# Side-chain swaps in a minibinder against a DUF695 domain

The site on this DUF695 domain-containing protein from Myxococcota posed a mixed chemical problem: acidic side chains, exposed backbone and small greasy patches lay together, mostly on loops. A helical binder of 67 residues had to cover the grease without stranding the polar groups. All structures and binding outcomes here were computed, not measured.

Target: MTSTDETDPLVRRLGERVIRVDGARVGAIVESAFPFVLGRIDWRKVPGAQIRVAPPERAAGANCGPGTLDTRSYVEEVKRFFERCVSGTETRPDDWVVYIGDNSDCDYEVKLEAVAELLDEVAEIPEHKYVFPRDASWCFMWSFEDDLHFGRRP

Starting binder: MEKITDLEKEIGLKLIEKINARRVSLGLPETNSIDEIIQFVEDNFQAPEKRDALVSILEKYKAELEQ

Structure prediction before any mutation:
């Protein structure tokens, strides 16, 4: 039985496709599977990791000049990267994955098919964001500096 | 001497604001020391070419403020 909080914007938007979870429990899963250093995955230690490095303008969050992507436009690039990476895995659209935001009050399990909608709701929070299946066979990270990472458990 | 552009000034300002917000979320005080902001970038950002570009921008921003 999952608990819900009707004031939580993710619960309101996603309904039965999202469950609030204990952050210590789900954090332990990813920390046992991936190499953490200084509070984040050290992607240098994940062989074959995919990375998309955001331009400097994006890392600052600036809406500056021609060619600068605002967060609304950037989240669509994040979704495309995520969907491309996950399409090569065994995780199905109706499978549960874990979402952790390391500056968020609550962590979640969410249907894979609903992650894109979840990313819309959390995009503006300045934090490291992680998505991974319950077995942590892969992990996606959207870092505080807006770089995107994807890798399989070493 | 390399001049800071208007874009770089805005990047520097916004990066300082974003890093200070992150510092507070981690239980650290805000800082007005650009050197501490640079150190945060050097310690926490993993992509080397982007990290170096941001440090260069922050160094130019610091020099502009010291004018």
């Amino acid at each position: 039985m999952t608990s819900t909080d009707e004031t939580d914007p993710l619960v309101r938007r996603l309904g039965e496709r999202v469950i609030r979870v204990d952050g210590a429990r789900v954090g332990a899963i990813v920390e046992s599977a991936f190499p953490f250093v200084l509070g984040r995955i050290d992607w240098r230690k994940v062989p074959g990791a995919q990375i998309r490095v955001a331009p400097p303008e994006r890392a600052a969050g600036a809406n500056c000049g021609p060619g600068t992507l605002d967060t609304r436009s950037y989240v669509e690039e994040v979704k495309r990267f995520f969907e491309r990476c996950v399409s090569g895995t065994e995780t199905r659209p109706d499978d549960w994955v874990v979402y952790i935001g390391d500056n968020s009050d609550c962590d979640y399990e969410v249907k894979l098919e609903a992650v894109a909608e979840l990313l819309d709701e959390v995009a503006e929070i300045p934090e490291h964001k992680y998505v991974f299946p319950r077995d942590a066979s892969w992990c996606f990270m959207w870092s505080f500096e807006d770089d995107l990472h994807f890798g399989r458990r070493p | 001497m390399e001049k800071i552009t208007d874009l770089e000034k805005e990047i520097g300002l916004k990066l300082i604001e974003k890093i200070n917000a992150r510092r507070v979320s981690l239980g650290l005080p805000e800082t007005n020391s650009i050197d501490e902001i640079i150190q945060f970038v050097e310690d926490n950002f993993q992509a080397p070419e982007k990290r170096d570009a941001l440090v260069s921008i922050l160094e130019k921003y610091k020099a502009e403020l010291e004018q």

## Round 1: p.Arg22Leu

Binder Arg22, on helix 1, made a salt bridge with target Asp102 and leaned on target Phe144. The swap p.Arg22Leu was expected to lower affinity sharply, and was dropped. No reliable complex emerged, perhaps because leucine could not pair with the carboxylate.

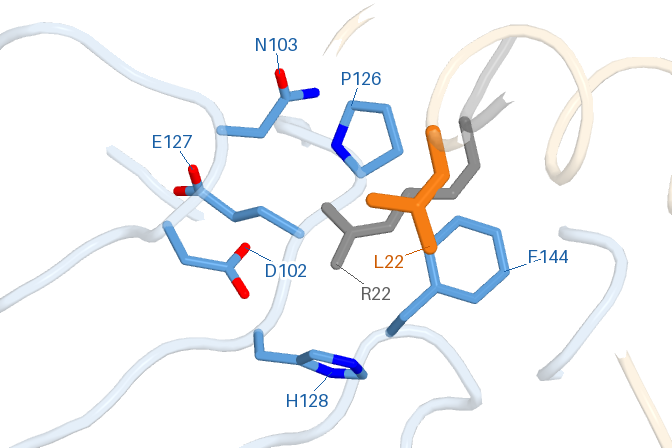
The p.Arg22Leu site near target Asp102, Pro126 and Phe144, with the old side chain gray, the new one orange and target residues blue. Each close-up shows one of several predicted models, with close polar atoms joined by dashes; only those that persist from model to model count as bonds in the text.

## Round 2: p.Ser25Val + p.Gln46His

Binder Ser25, on helix 1, grazed target Asn103, while loop residue Gln46 rested on target Arg40 and hydrogen-bonded to the target's Ile41 backbone. The variant's predicted grip was weaker than the starting design's, and it was discarded. Val25 met target Asn103, but His46 traded both contacts for a backbone hydrogen bond to target Glu145, possibly a poor exchange.

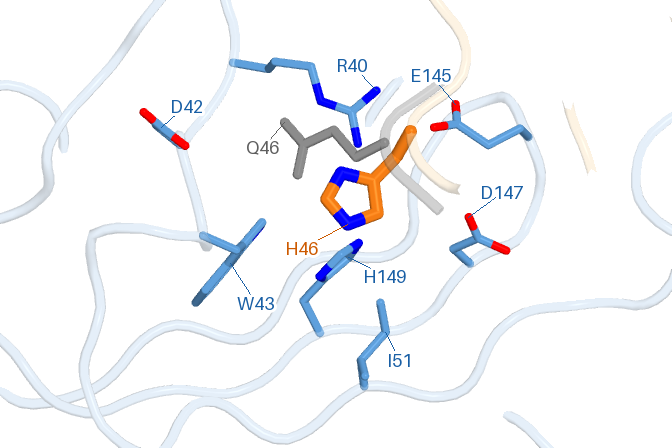
The p.Gln46His site with target Arg40, Trp43 and Glu145.

## Round 3: p.Ala47His + p.Leu54Met

In the binder, loop residue Ala47 touched target Val53, and Leu54 on helix 3 touched target Pro56. With both swapped, predicted binding was roughly maintained, so the starting design stayed. Both contacts survived and His47 also reached target Asp147 and His149, though binder Glu10 left target Cys64.

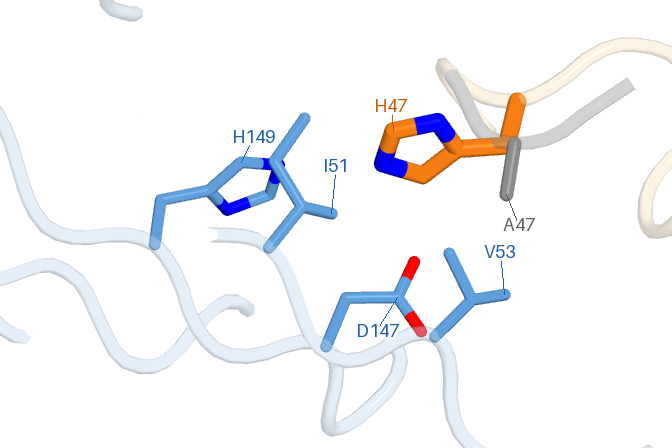
The p.Ala47His site with target Ile51, Val53, Asp147 and His149.

## Round 4: p.Leu26Lys + p.Gln46Glu

Binder Leu26, on helix 1, had no lasting partner, and Gln46 lay against target Arg40 and the Ile41 backbone. The model expected binding to rise, and this became the best design so far. Lys26 formed a salt bridge and a hydrogen bond with target Asp102, the latter to its backbone. Glu46 paired with target Arg40, and its backbone bonded to target Glu145. Complementary charge probably helped, though neither swap was tested alone.

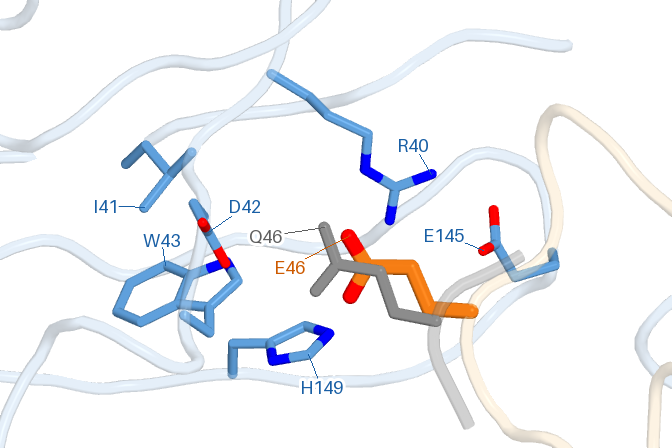
The p.Gln46Glu site with target Arg40, Ile41 and Glu145.

## Round 5: p.Ser25Leu

Binder Ser25 now hydrogen-bonded to target Asn103. The p.Ser25Leu variant's computed affinity was higher than that of the best design so far, which it replaced. Leucine gave up the hydrogen bond but spanned target Asn103 and Pro126; covering the nonpolar proline ring was seemingly worth more.

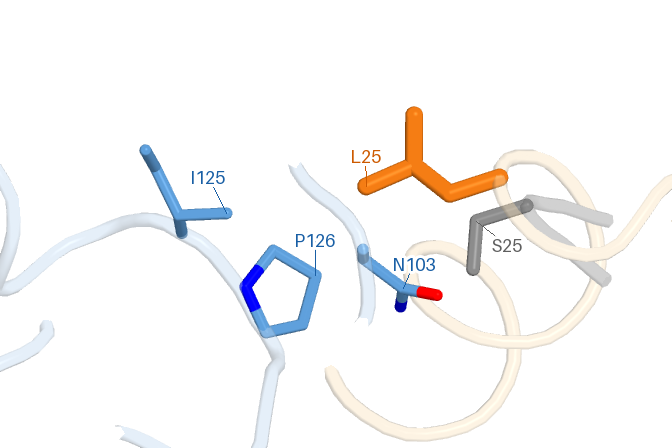
The p.Ser25Leu site with target Asn103, Ile125 and Pro126.

## Round 6: p.Ala47Pro + p.Lys50Gly

Binder Ala47 touched target Val53. Lys50, on helix 3, bridged to target Asp147 and hydrogen-bonded to the backbone of target Ala54 and Glu145. Predicted binding strength was far lower than for the best design so far, and the pair was rejected. The model found no convincing placement. Glycine would erase the lysine's network and loosen the helix, while proline might distort the loop.

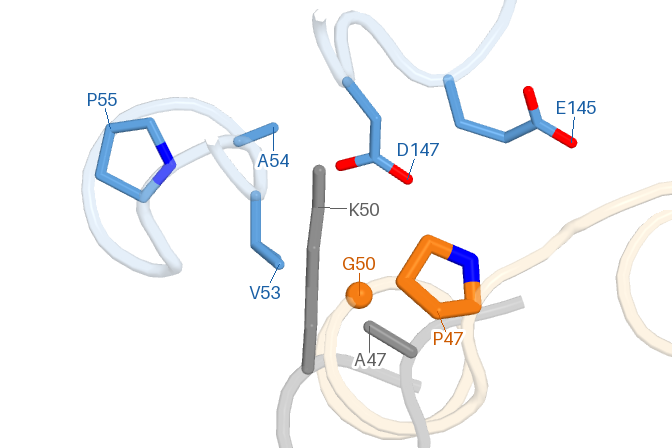
The p.Lys50Gly and p.Ala47Pro sites with target Val53, Ala54, Glu145 and Asp147.

## Round 7: p.Lys26Arg

Binder Lys26 engaged target Asp102 and Asn103. The swap p.Lys26Arg was expected to leave affinity about intact, and lysine was retained. Arginine lost the bond to the target's Asp102 backbone but kept the salt bridge and Asn103 contacts, suggesting that either long cation served.

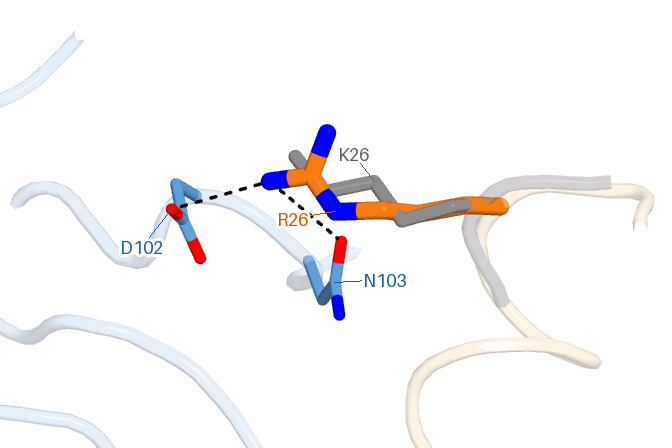
The p.Lys26Arg site with target Asp102 and Asn103.

## Round 8: p.Glu10Pro + p.Leu25Ile

On helix 1, binder Glu10 had no consistent contact, and Leu25 covered target Asn103 and Pro126. The variant's modelled grip was much weaker than that of the best design so far, and it was abandoned. No trustworthy complex formed. A proline inside the helix was the likelier culprit, but isoleucine's branching near the backbone could also have mattered.

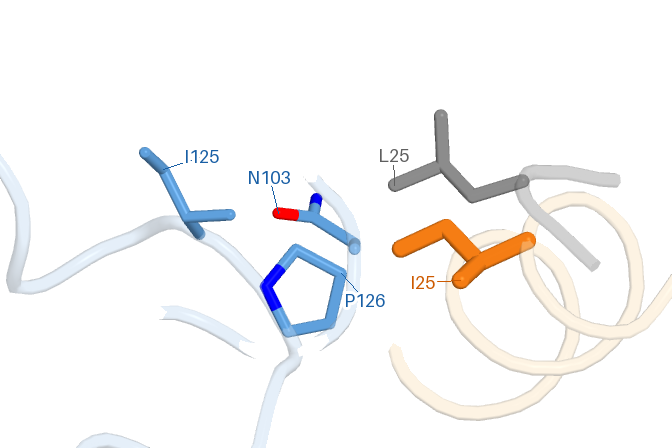
The p.Leu25Ile site with target Asn103, Ile125 and Pro126.

## Round 9: p.Arg22Leu

Binder Arg22 still met target Asp102 and Phe144, and now also lay on target Pro126 and hydrogen-bonded to its backbone. With p.Arg22Leu applied, predicted binding was greatly reduced, so arginine stayed. Again the binder had no dependable position; Lys26 apparently could not compensate, despite sharing the same aspartate.

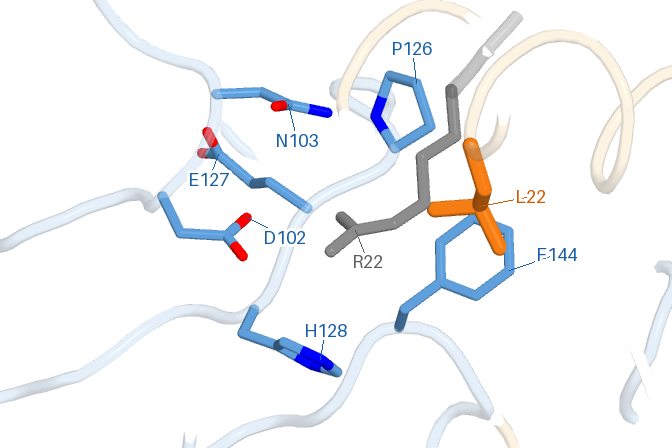
The p.Arg22Leu variant laid onto the earlier design's pose, with target Asp102, Pro126 and Phe144.

## Round 10: p.Leu7Phe + p.Glu10Arg

Early in helix 1, binder Leu7 brushed target Glu57, and Glu10 remained unengaged. The model expected binding to fall, and neither swap was kept. Both new side chains reached target Cys64, and Phe7 lay on target Glu57, so the added contacts did not explain the decline.

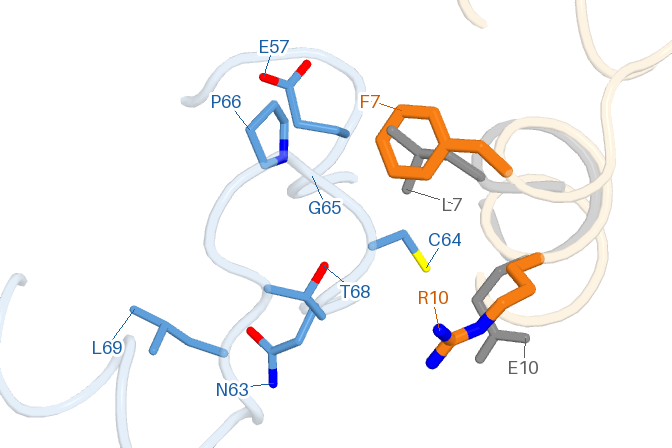
The p.Leu7Phe and p.Glu10Arg sites with target Glu57, Asn63 and Cys64.

## Round 11: p.Leu15Trp + p.Glu46Gln

Binder Leu15, on helix 1, made no persistent contact, while Glu46 held target Arg40 and Glu145. The variant's predicted affinity was higher, making it the best design so far. Trp15 lay against target Ala59, Phe144 and Glu145 and hydrogen-bonded to the target's Pro56 backbone. Gln46 merely rested on target Arg40. The indole, offering both a broad face and an NH donor, plausibly outweighed the lost salt bridge, though its effect was not isolated.

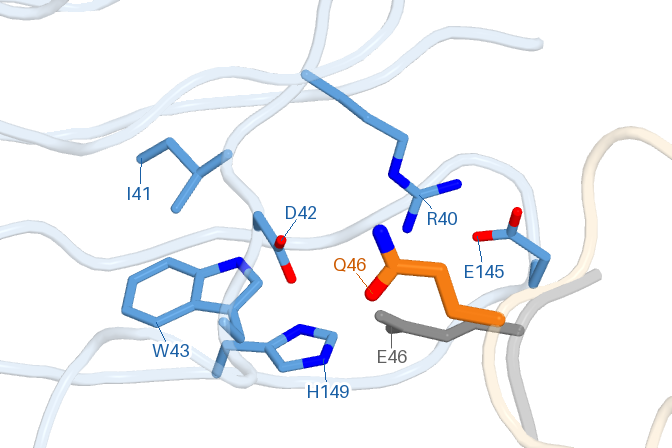
The p.Glu46Gln site with target Arg40, Ile41 and Glu145.

## Round 12: p.Ala53Val

Binder Ala53, on helix 3, only skimmed target Pro56. Computed binding strength for p.Ala53Val seemed level with the best design so far, and alanine remained. Valine came no closer to real contact, so its extra carbons presumably buried little.

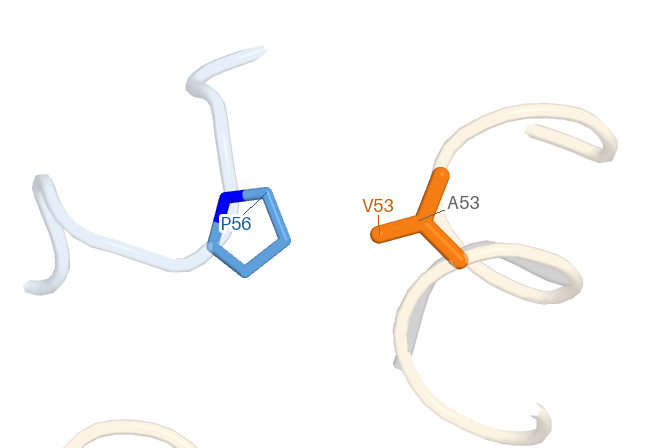
The p.Ala53Val site with target Pro56.

## Round 13: p.Ala47Phe + p.Lys50Ala

Binder Ala47 sat on target Val53, while Lys50 lay along target Val53, Ala54 and Pro56 with its polar network in place. The pair was expected to lower affinity steeply, and was dropped. Phe47 spread over target Ile51, Val53, Asp147 and His149, but Ala50 touched only target Pro56. The added aromatic surface probably could not repay a lost salt bridge and the hydrogen bonds.

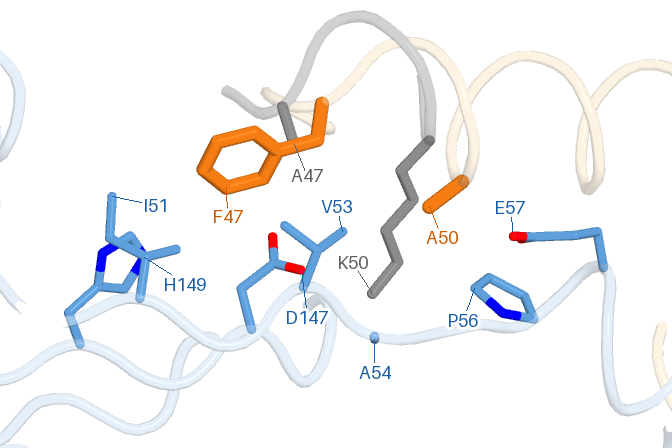
The p.Lys50Ala and p.Ala47Phe sites with target Val53, Ala54, Pro56 and Asp147.

## Round 14: p.Lys14Thr + p.Ala21Gly

On helix 1, binder Lys14 touched target Cys64, and Ala21 touched target Pro126. The modelled grip was about as strong as in the best design so far, which stood. Thr14 met target Leu69, and Gly21 hardly reached the proline. Binder Glu10 gained hydrogen bonds to target Thr68 and Leu69, perhaps offsetting those that binder Lys18 and Lys26 lost to the target backbone.

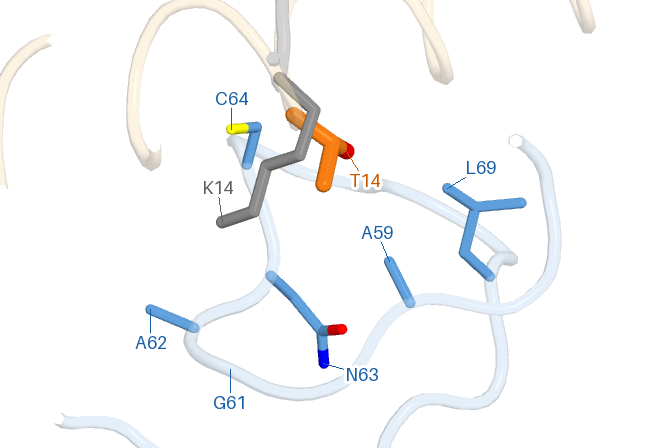
The p.Lys14Thr site with target Asn63, Cys64 and Leu69.

## Round 15: p.Leu7Val + p.Arg22Leu

Binder Leu7 had no regular partner, whereas Arg22 linked target Asp102, Pro126 and Phe144. With both swaps applied, predicted binding was reduced, and they were set aside. Val7 stayed unengaged, Leu22 kept only target Phe144, and binder Trp15, Ala21 and Leu25 each lost a contact. Arginine may therefore have helped seat its neighbors too.

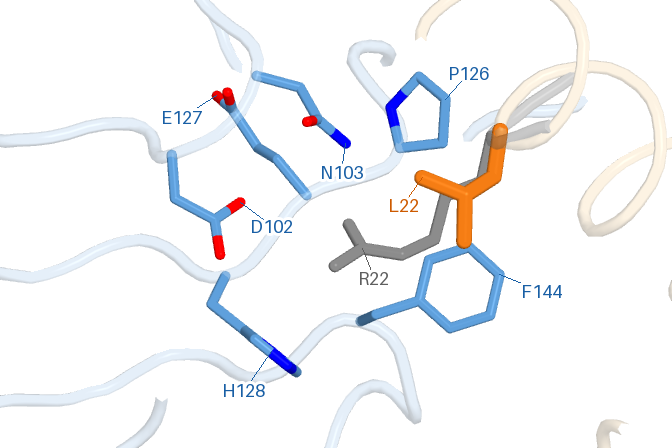
The p.Arg22Leu site with target Asp102, Pro126 and Phe144.

## Round 16: p.Glu10Tyr + p.Lys14Arg

Binder Glu10 grazed target Cys64, and Lys14 rested on it. The model expected binding to fall, and the pair was not adopted. Tyr10 only brushed target Asn63, while Arg14 moved to target Ala60 and bonded to its backbone. These contacts offered no clear explanation.

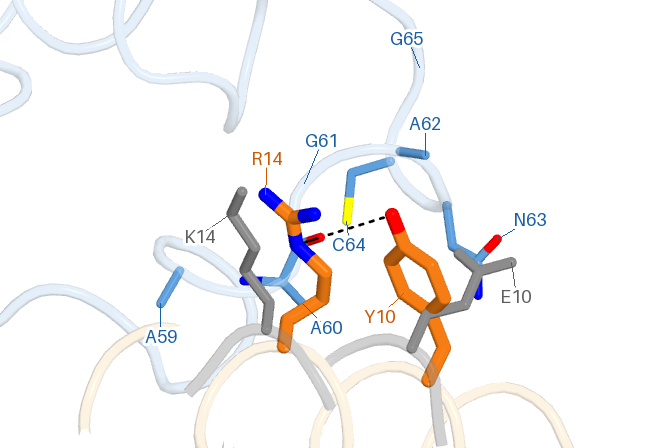
The p.Lys14Arg and p.Glu10Tyr sites with target Ala60, Asn63 and Cys64.

## The resulting design

The round 11 design was the best overall, with a confidently modelled interface and far better predicted binding than the start. It carried p.Leu15Trp + p.Ser25Leu + p.Leu26Lys, position 46 having returned to glutamine.

Final binder: MEKITDLEKEIGLKWIEKINARRVLKGLPETNSIDEIIQFVEDNFQAPEKRDALVSILEKYKAELEQ

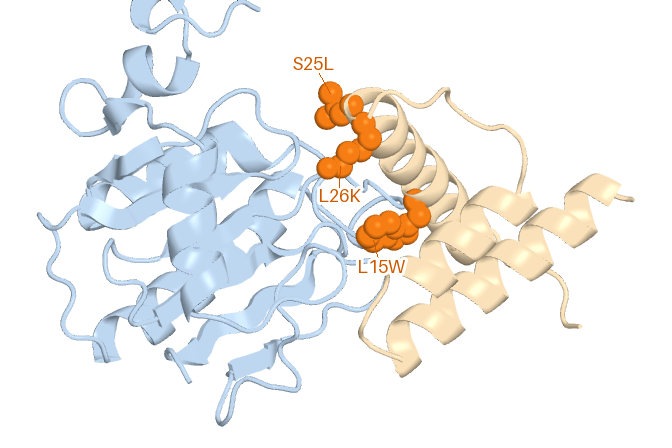
The final complex, with the target pale blue, the binder pale orange and side chains that differ from the start as orange spheres.

## What this target wants

The predictions favored long cations that met the target's aspartates and nearby backbone: binder Arg22 and either lysine or arginine at 26 for target Asp102, and Lys50 for target Asp147. Binder Lys18 paired similarly with target Asp146 but was never varied. Among these charges, the favored design placed nonpolar bulk, with binder Leu25 over target Pro126 and Trp15 against target Phe144. Only Leu25 earned its gain in a single swap.

The predictions argued against leucine at binder position 22 and, from paired swaps only, against shortening Lys50, introducing proline, or enlarging residues near the target's Cys64 loop. Extra contacts from binder position 47 never accompanied a predicted gain, and valine at 53 added nothing.